A nanobody against an IDEAL domain-containing protein

A tryptophan, set in a strand beside a helix, is the most distinctive residue of this site on an IDEAL domain-containing protein from Bacillaceae. The binder is a nanobody, altered by one replacement at a time. The structures and binding effects described here may be believable, but all are computed and none is measured.

Target sequence: MDLIVSSENGIKVECLEYGYKKENLVSHSKTLQCGDVLTVSNKGKYVVGVGWFVLISVNKKIKDYMWTKELEEAIHSNKTMPIIDCMLDYFNVSFQLDRALESRNKQLFLSLSEKKTKLSFLYNRISGKLPVGL

Starting nanobody: QVQLQESGGGLVQAGGSLRLSCAASGSVRYLLNVTWYRQAPGKQREWVATMVFYVPTNYASSVEGRFTLSRDNAKNTVYLQMNSLKPEDTAVYYCNLDRLGKNYWGQGTQVTVSS

A model of the two together, with the target as the first chain:
Amino acid sequence: MDLIVSSENGIKVECLEYGYKKENLVSHSKTLQCGDVLTVSNKGKYVVGVGWFVLISVNKKIKDYMWTKELEEAIHSNKTMPIIDCMLDYFNVSFQLDRALESRNKQLFLSLSEKKTKLSFLYNRISGKLPVGL
Amino acid sequence: QVQLQESGGGLVQAGGSLRLSCAASGSVRYLLNVTWYRQAPGKQREWVATMVFYVPTNYASSVEGRFTLSRDNAKNTVYLQMNSLKPEDTAVYYCNLDRLGKNYWGQGTQVTVSS
């Protein structure tokens, strides 16, 4: 599962350094930036009294165990999204722009143009992270 | 609202296999925290396996090595693959979604393992 950080202010997550329970937990806070691509691995660690951390690769390079509660909050608050959803949104807005131009709907066109500007930034970040042919 | 539907239950002989599905509909776009429970007649509901943030994280010792969690993001579905089934696995199987601390339950699917 690949996600992209879509929040302009990024998201802040706790990262596990070591420890297996609350009393011996060592962690640090990390800010993921808008446009960062997150790859969810199939590995997790449980910290007693705190909860689950899952191994996340940031931009296919940096790997950290990130606290799942904050990642879940980010998805449900639309601060991150699956890259497939971001790509579909980008193409859908591009299609709607063409239709708004054809119908001469100035208000809709300006609204969609602003939305597309943000989606273009995110789409370019995704294209640089995906295998050739996506 | 959130609606969960289990499927894939049935009658199977000991040593056989079944794959249970948990699918969500309504406003749920992502199945992040899914747990399987089971309840045999006259017994309390028993935890079976948990997936947290897309990761199969933990299994009950009674099913470890025999049951496997997986997912299909395109179908928004979580699976429980049950192999080497035993008569003691006979129960109604429920999936539970924990979404931001609120729990949603399906209606269950019956699994019956004959000897």
């Amino acid at each position: 599962m690949d996600l992209i950080v879509s929040s302009e202010n990024g998201i802040k997550v706790e990262c596990l350094e070591y420890g297996y329970k609350k009393e011996n937990l060592v962690s640090h806070s990390k800010t993921l930036q808008c446009g960062d691509v997150l790859t969810v691995s199939n590995k997790g660690k449980y910290v007693v009294g705190v909860g689950w951390f899952v191994l996340i690769s940031v931009n296919k390079k940096i790997k950290d165990y990130m606290w799942t509660k904050e990642l879940e909050e980010a998805i449900h608050s639309n601060k991150t999204m699956p890259i497939i959803d971001c790509m579909l949104d980008y193409f859908n807005v591009s299609f709607q722009l063409d239709r708004a131009l054809e119908s001469r709907n100035k208000q809709l066109f300006l609204s969609l143009s602003e939305k597309k500007t943000k989606l273009s930034f995110l789409y370019n970040r995704i294209s640089g992270k995906l295998p050739v042919g996506l | 609202q959130v609606q969960l539907q289990e499927s894939g239950g049935g009658l199977v002989q000991a040593g056989g296999s079944l794959r249970l599905s948990c699918a969500a509909s309504g406003s749920v776009r992502y199945l992040l925290n899914v747990t399987w429970y089971r309840q045999a007649p006259g017994k309390q509901r028993e935890w079976v396996a948990t997936m947290v943030f897309y990761v199969p994280t933990n299994y009950a010792s009674s099913v470890e090595g025999r049951f496997t969690l997986s997912r299909d993001n395109a179908k928004n579905t979580v699976y429980l693959q049950m192999n080497s089934l035993k008569p003691e696995d006979t129960a109604v199987y429920y999936c539970n979604l924990d979404r931001l601390g609120k729990n949603y339950w399906g209606q269950g699917t019956q699994v019956t393992v004959s000897s």

Numbering runs sequentially along each chain and follows no antibody scheme. On the target, that tryptophan is W52, accompanied by V40, K43, G44 and V54 in strands, and M1, S41 and N42 in loops. The helical side of the site presents T68, L71, E72, E73, I75, H76 and D85, with P82 nearby.

In the starting model, the binder's CDR1 lies along the helical side. Its R29 forms a salt bridge with target D85, its Y30 hydrogen bonds to D85 and rests against I75 and P82, and its L32 covers E72, I75 and H76. CDR2 spans helix and strands, while CDR3 reaches target E72 and H76. Each mutant is made from, and compared with, the best design so far, which I call the template.

1. Changing N to S at position 58, in CDR2, is expected to hurt binding. The asparagine only grazes target W52, and the shorter serine has no lasting contact with the target. The neighbours also shift: binder V52 leaves target W52 and T68, and binder V55 trades target N42 for W52, while binder R29 adds a salt bridge to target D89. The cost may come from this resettling of the loop more than from the faint contact lost.

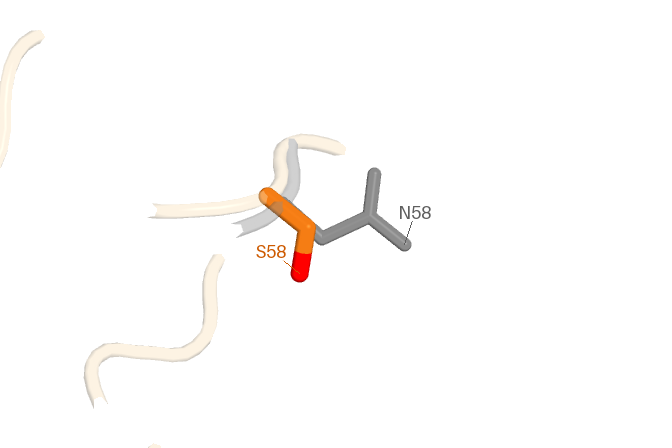
N to S at position 58, with the old binder laid onto the new pose and no target residue near enough to draw; in the close-ups the old side chain is gray, the new one orange and target residues blue. Here and below, any dashes link polar atoms that lie close in one sampled model; the text follows the consensus of the predictions, so the two can differ.

2. The replacement of N with S at position 33, in CDR1, gives a predicted loss. In the template, the asparagine hydrogen bonds to target E72. The mutant cannot be placed reliably on the target, so its contacts are unknown. Serine is still polar but shorter, and it may be too small to occupy the space next to the helix.

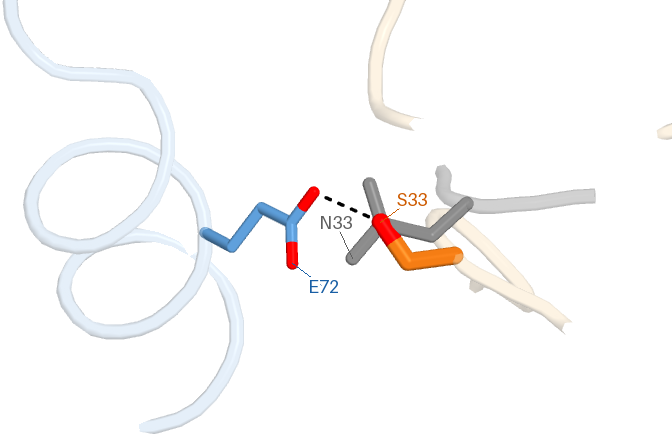
N to S at position 33, shown with target E72.

3. Going from L to I at position 100, in CDR3, is predicted to diminish binding. The leucine lies against target E72 and H76, and its backbone hydrogen bonds to E72. With isoleucine, the arrangement of the complex becomes uncertain. The two side chains have the same size and similar greasiness, so I suspect shape: isoleucine branches right beside the backbone, where it could disturb the fit or the hydrogen bond.

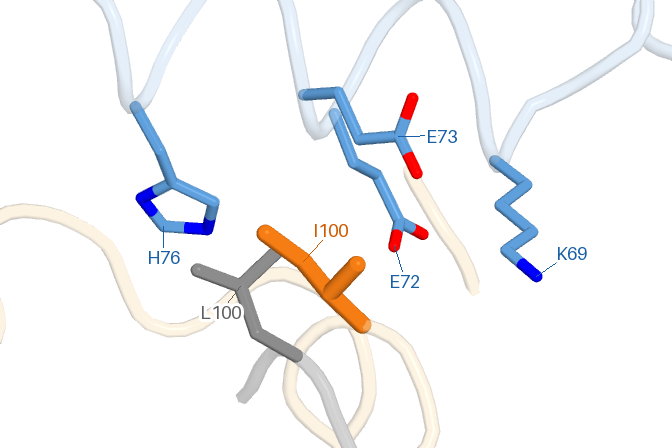
L to I at position 100, beside target K69, E72, E73 and H76.

4. With L to K at position 100, the prediction is a large loss. The leucine's contacts with target E72 and H76 give way to a complex too uncertain to read. A positive charge looks attractive near target E72 and E73, but lysine is flexible and costly to strip of water. It is probably a poor substitute for a compact hydrocarbon lying against the helix.

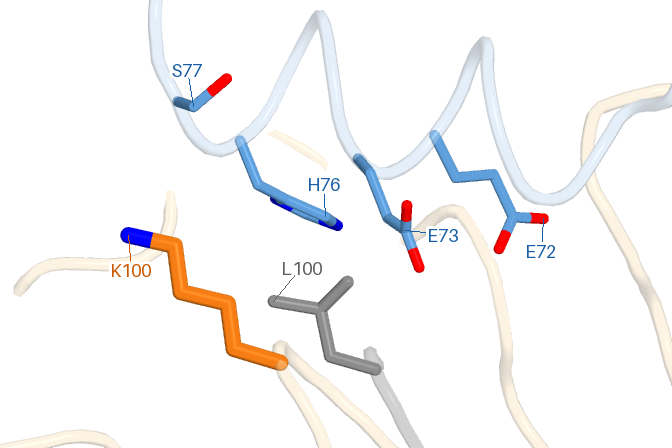
L to K at position 100, with target E72, E73, H76 and S77.

5. Replacing Y with W at position 30, in CDR1, is expected to hurt. The tyrosine does two jobs, covering target I75 and P82 with its ring and hydrogen bonding to D85. No dependable binding geometry emerges for the mutant. Tryptophan is aromatic too, but it is wider and lacks the hydroxyl, so either crowding or the missing bond could be responsible.

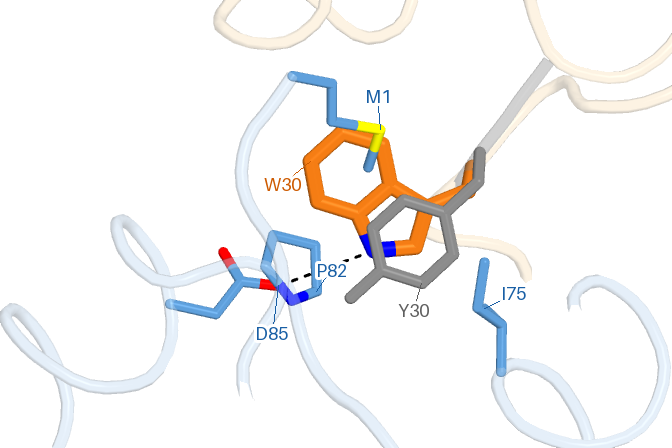
Y to W at position 30, among target M1, I75, P82 and D85.

6. Y to L at position 54, in CDR2, leaves predicted binding about the same. The tyrosine touches target M1, V40 and I75, whereas the leucine keeps only M1. Since giving up V40 and I75 costs nothing evident, those contacts probably contribute little from this position. The template keeps its tyrosine.

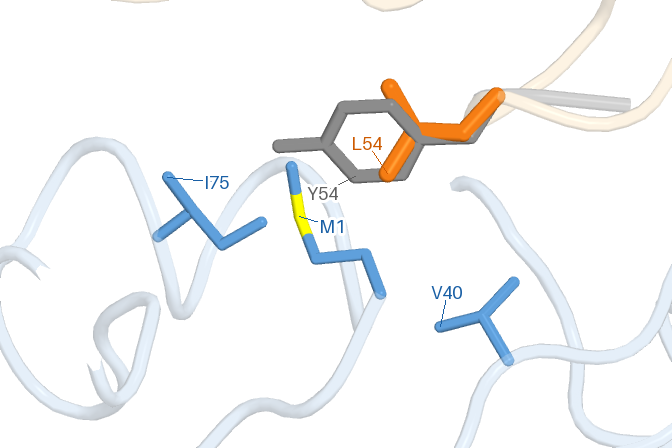
Y to L at position 54, near target M1, V40 and I75.

7. The mutant with L to R at position 100 is predicted to bind much more weakly. Again there is no trustworthy model to set against the leucine's contacts with target E72 and H76. Arginine can pair well with glutamate, yet it fares as badly as lysine. Nearby acids are evidently not reason enough to put a long, positive side chain here.

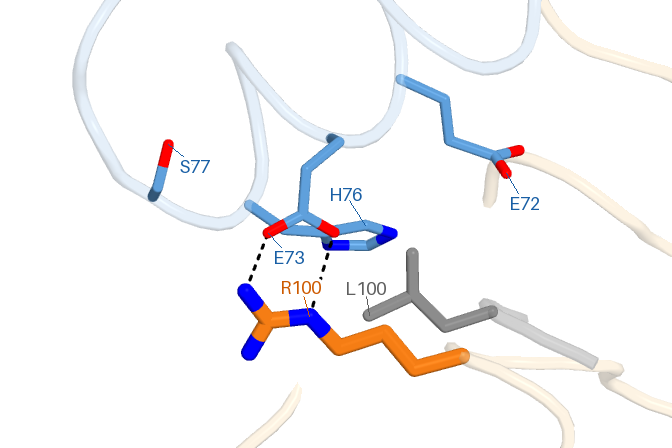
L to R at position 100, shown with target E72, E73, H76 and S77.

8. For N to D at position 33, the result is a predicted loss. The asparagine's hydrogen bond to target E72 has no clear counterpart, because the mutant's placement is unresolved. Aspartate keeps nearly the same shape but swaps a hydrogen bond donor for a negative charge. Repulsion from the glutamate is a reasonable explanation.

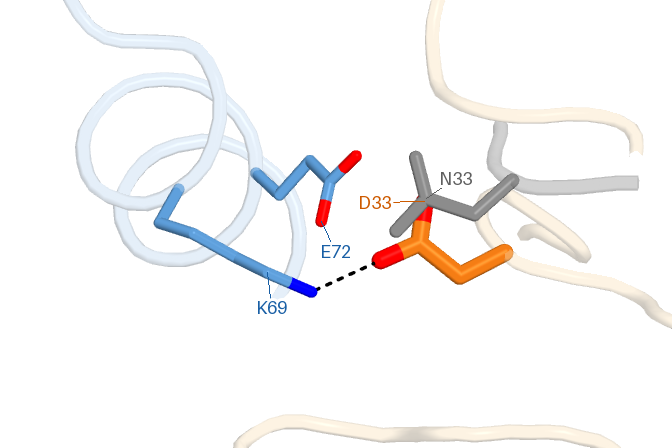
N to D at position 33, next to target K69 and E72.

9. Exchanging L for F at position 100 is predicted to diminish binding sharply. The mutant again lacks a convincing position on the target. Phenylalanine is hydrophobic like leucine, but its rigid ring may not fit against target E72 and H76 while the backbone holds its hydrogen bond. Taken with isoleucine, lysine and arginine, this suggests that the spot selects for leucine's particular shape.

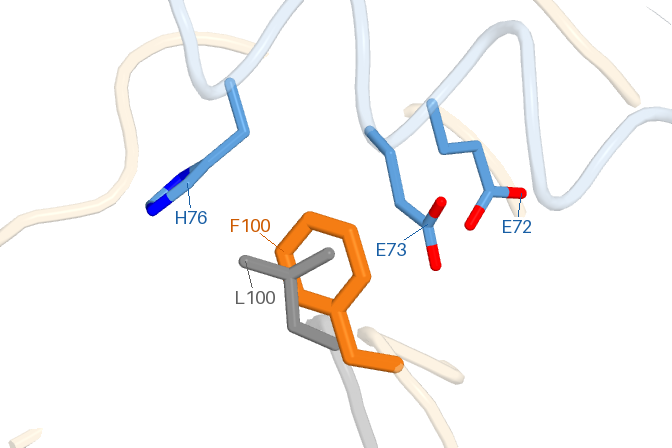
L to F at position 100, against target E72, E73 and H76.

10. Changing R to Y at position 99, in CDR3, is expected to hurt binding. The arginine leans on target H76 and forms no salt bridge with the target. Tyrosine might in principle stack with a histidine, but the modelled complex is too doubtful to show it. Possibly a stiff ring is harder to accommodate here than a flexible chain.

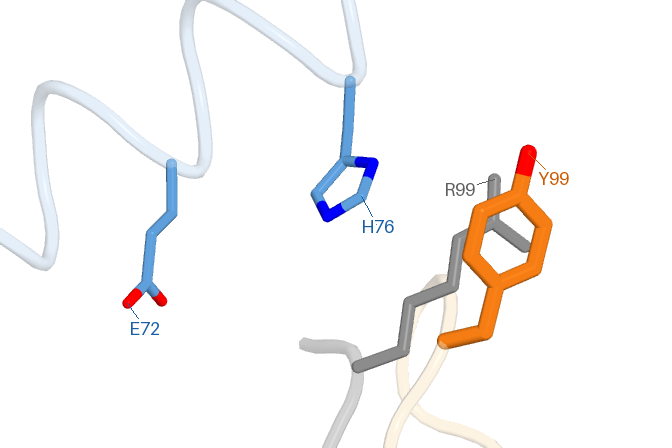
R to Y at position 99, with target E72 and H76.

11. The replacement of P with F at position 56, in CDR2, is predicted to boost binding. Proline only brushes target N42, whereas phenylalanine spreads across K43, G44, W52 and V54. Binder F53 also picks up target V54, although binder V52, V55 and T57 lose their contacts with target T68, V54 and W52, respectively. Glycine has no side chain, so G44 plausibly leaves room for a flat ring to lie on the strands beside the tryptophan. This mutant becomes the template.

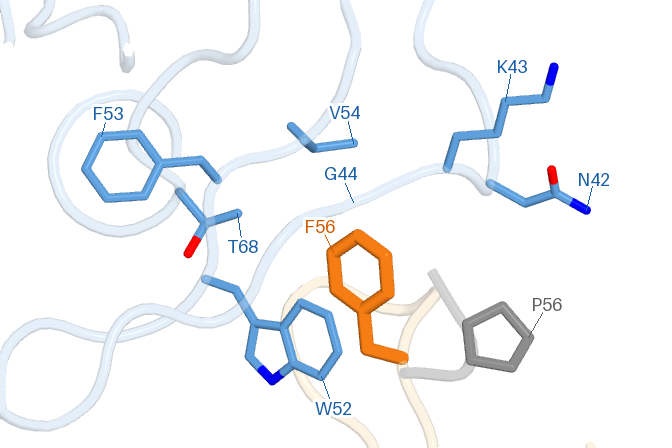
P to F at position 56, among target N42, K43, G44, W52, F53, V54 and T68.

12. N to L at position 33 brings a predicted gain. The hydrogen bond to target E72 disappears, and the leucine makes only light contact with target W52, T68 and E72. Binder V52 now meets target V54 and T68, and binder V55 reaches target M1. Meanwhile binder L32 loses target H76, and binder F53 loses target V54 and I75. These contacts do not clearly explain the gain. Leucine may fill the space better than serine and avoid aspartate's charge, though those two were tried before F56 was present. The hydrogen bond is dispensable here, and the template now carries both L33 and F56.

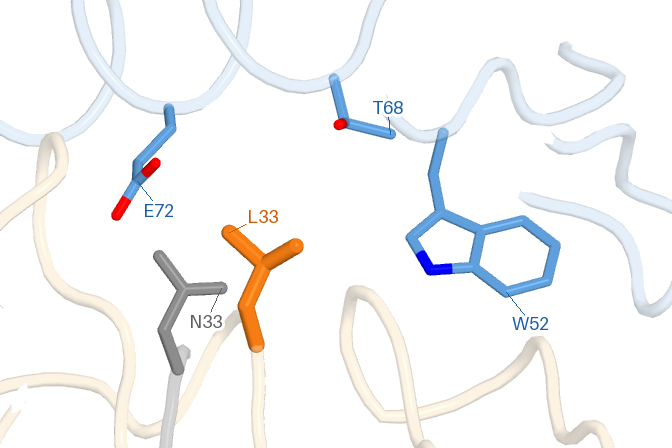
N to L at position 33, shown with target W52, T68 and E72.

13. Replacing F with N at position 53, in CDR2, gives a large predicted loss. The phenylalanine sits against target V40, T68, L71 and E72, where helix meets strand. Asparagine merely skims M1, V40 and L71. Binder D98 is no longer close to the like charge of target E72, but any relief is insufficient. A small polar amide probably leaves this largely nonpolar surface poorly covered.

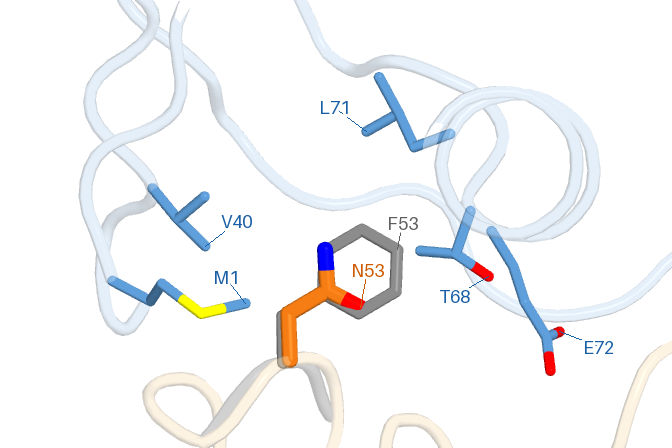
F to N at position 53, near target M1, V40, T68, L71 and E72.

14. With F to I at position 56, binding is expected to suffer badly. Both side chains touch target N42, K43 and V54, but isoleucine misses G44 and W52. Binder V52 also loses target V54 and T68, and target I75 passes from binder L32 to binder F53. Being hydrophobic is apparently not enough: the ring's reach to the glycine and tryptophan seems to matter, and it may also steady the rest of CDR2.

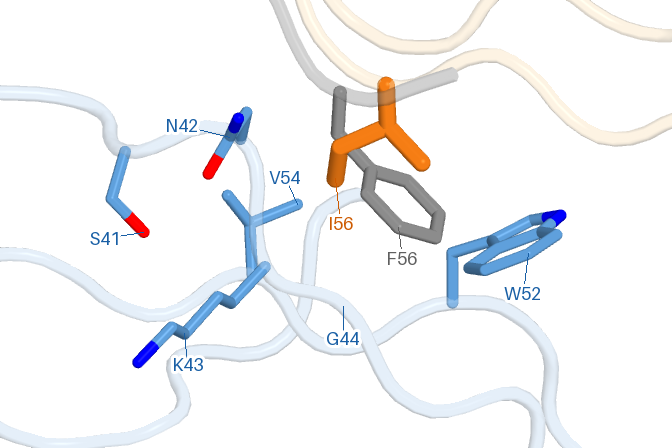
F to I at position 56, with target S41, N42, K43, G44, W52 and V54.

15. Changing F to Q at position 53 is predicted to diminish binding greatly. The ring's contacts with target V40, T68, L71 and E72 cannot be compared with new ones, as the mutant has no reliable placement. Glutamine is longer than asparagine, yet it too is heavily penalised. Both results point to a need for broad nonpolar surface here.

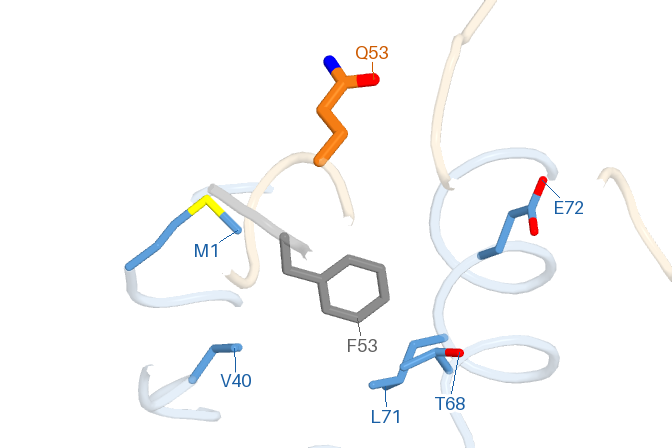
F to Q at position 53, beside target M1, V40, T68, L71 and E72.

16. For R to L at position 99, predicted binding is essentially unchanged. Leucine rests against target H76 just as arginine does, which suggests that this contact needs an aliphatic chain more than a charge. The position is not wholly permissive, given the loss with tyrosine on an earlier template. The arginine stays.

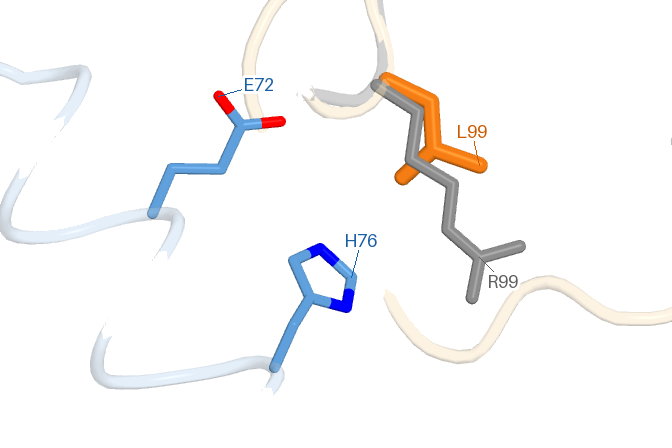
R to L at position 99, next to target E72 and H76.

17. The change from V to T at position 52, in CDR2, is expected to hurt a great deal. The valine nestles against target W52, V54 and T68, while threonine retains only a glancing contact with T68. Binder L32 regains target H76, without making up the difference. The two side chains are almost the same shape, so the likely cause is a hydroxyl placed where a methyl group suits the nonpolar surroundings.

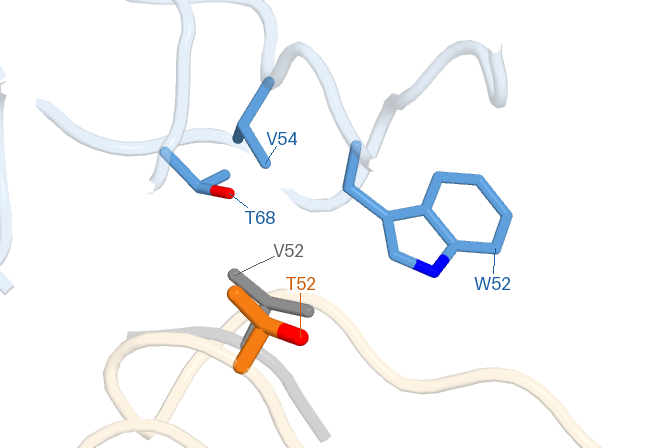
V to T at position 52, among target W52, V54 and T68.

The best design overall is the mutant from step 12, carrying P to F at position 56 and N to L at position 33. Its modelled interface is well defined, and it represents a large predicted gain over the starting nanobody.

Final nanobody: QVQLQESGGGLVQAGGSLRLSCAASGSVRYLLLVTWYRQAPGKQREWVATMVFYVFTNYASSVEGRFTLSRDNAKNTVYLQMNSLKPEDTAVYYCNLDRLGKNYWGQGTQVTVSS

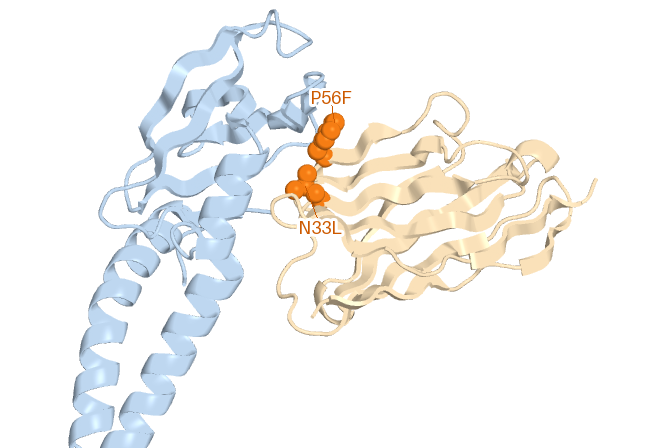
The whole final complex, with the target pale blue, the binder pale orange and the side chains that differ from the start as orange spheres.

For this target, the predictions favor a nonpolar CDR2 spanning strands and helix. Binder F56 supplies a flat ring over target G44 and W52, binder V52 a small hydrophobic group against target W52, V54 and T68, and binder F53 a broad ring against target V40, T68, L71 and E72. Along the helical side they favor leucine at binder positions 33 and 100, and tyrosine at 30, reaching target I75, P82 and D85. The salt bridge from binder R29 to target D85 persists but is never tested. Binder positions 54 and 99 accept leucine with little predicted change.

The predictions argue against polar replacements at binder positions 52 and 53, isoleucine at 56, serine or aspartate at 33, serine at 58, and bulkier rings at 30, 99 and 100. At position 100 they also disfavor isoleucine and, more strongly, positive charge, despite the target's neighbouring glutamates.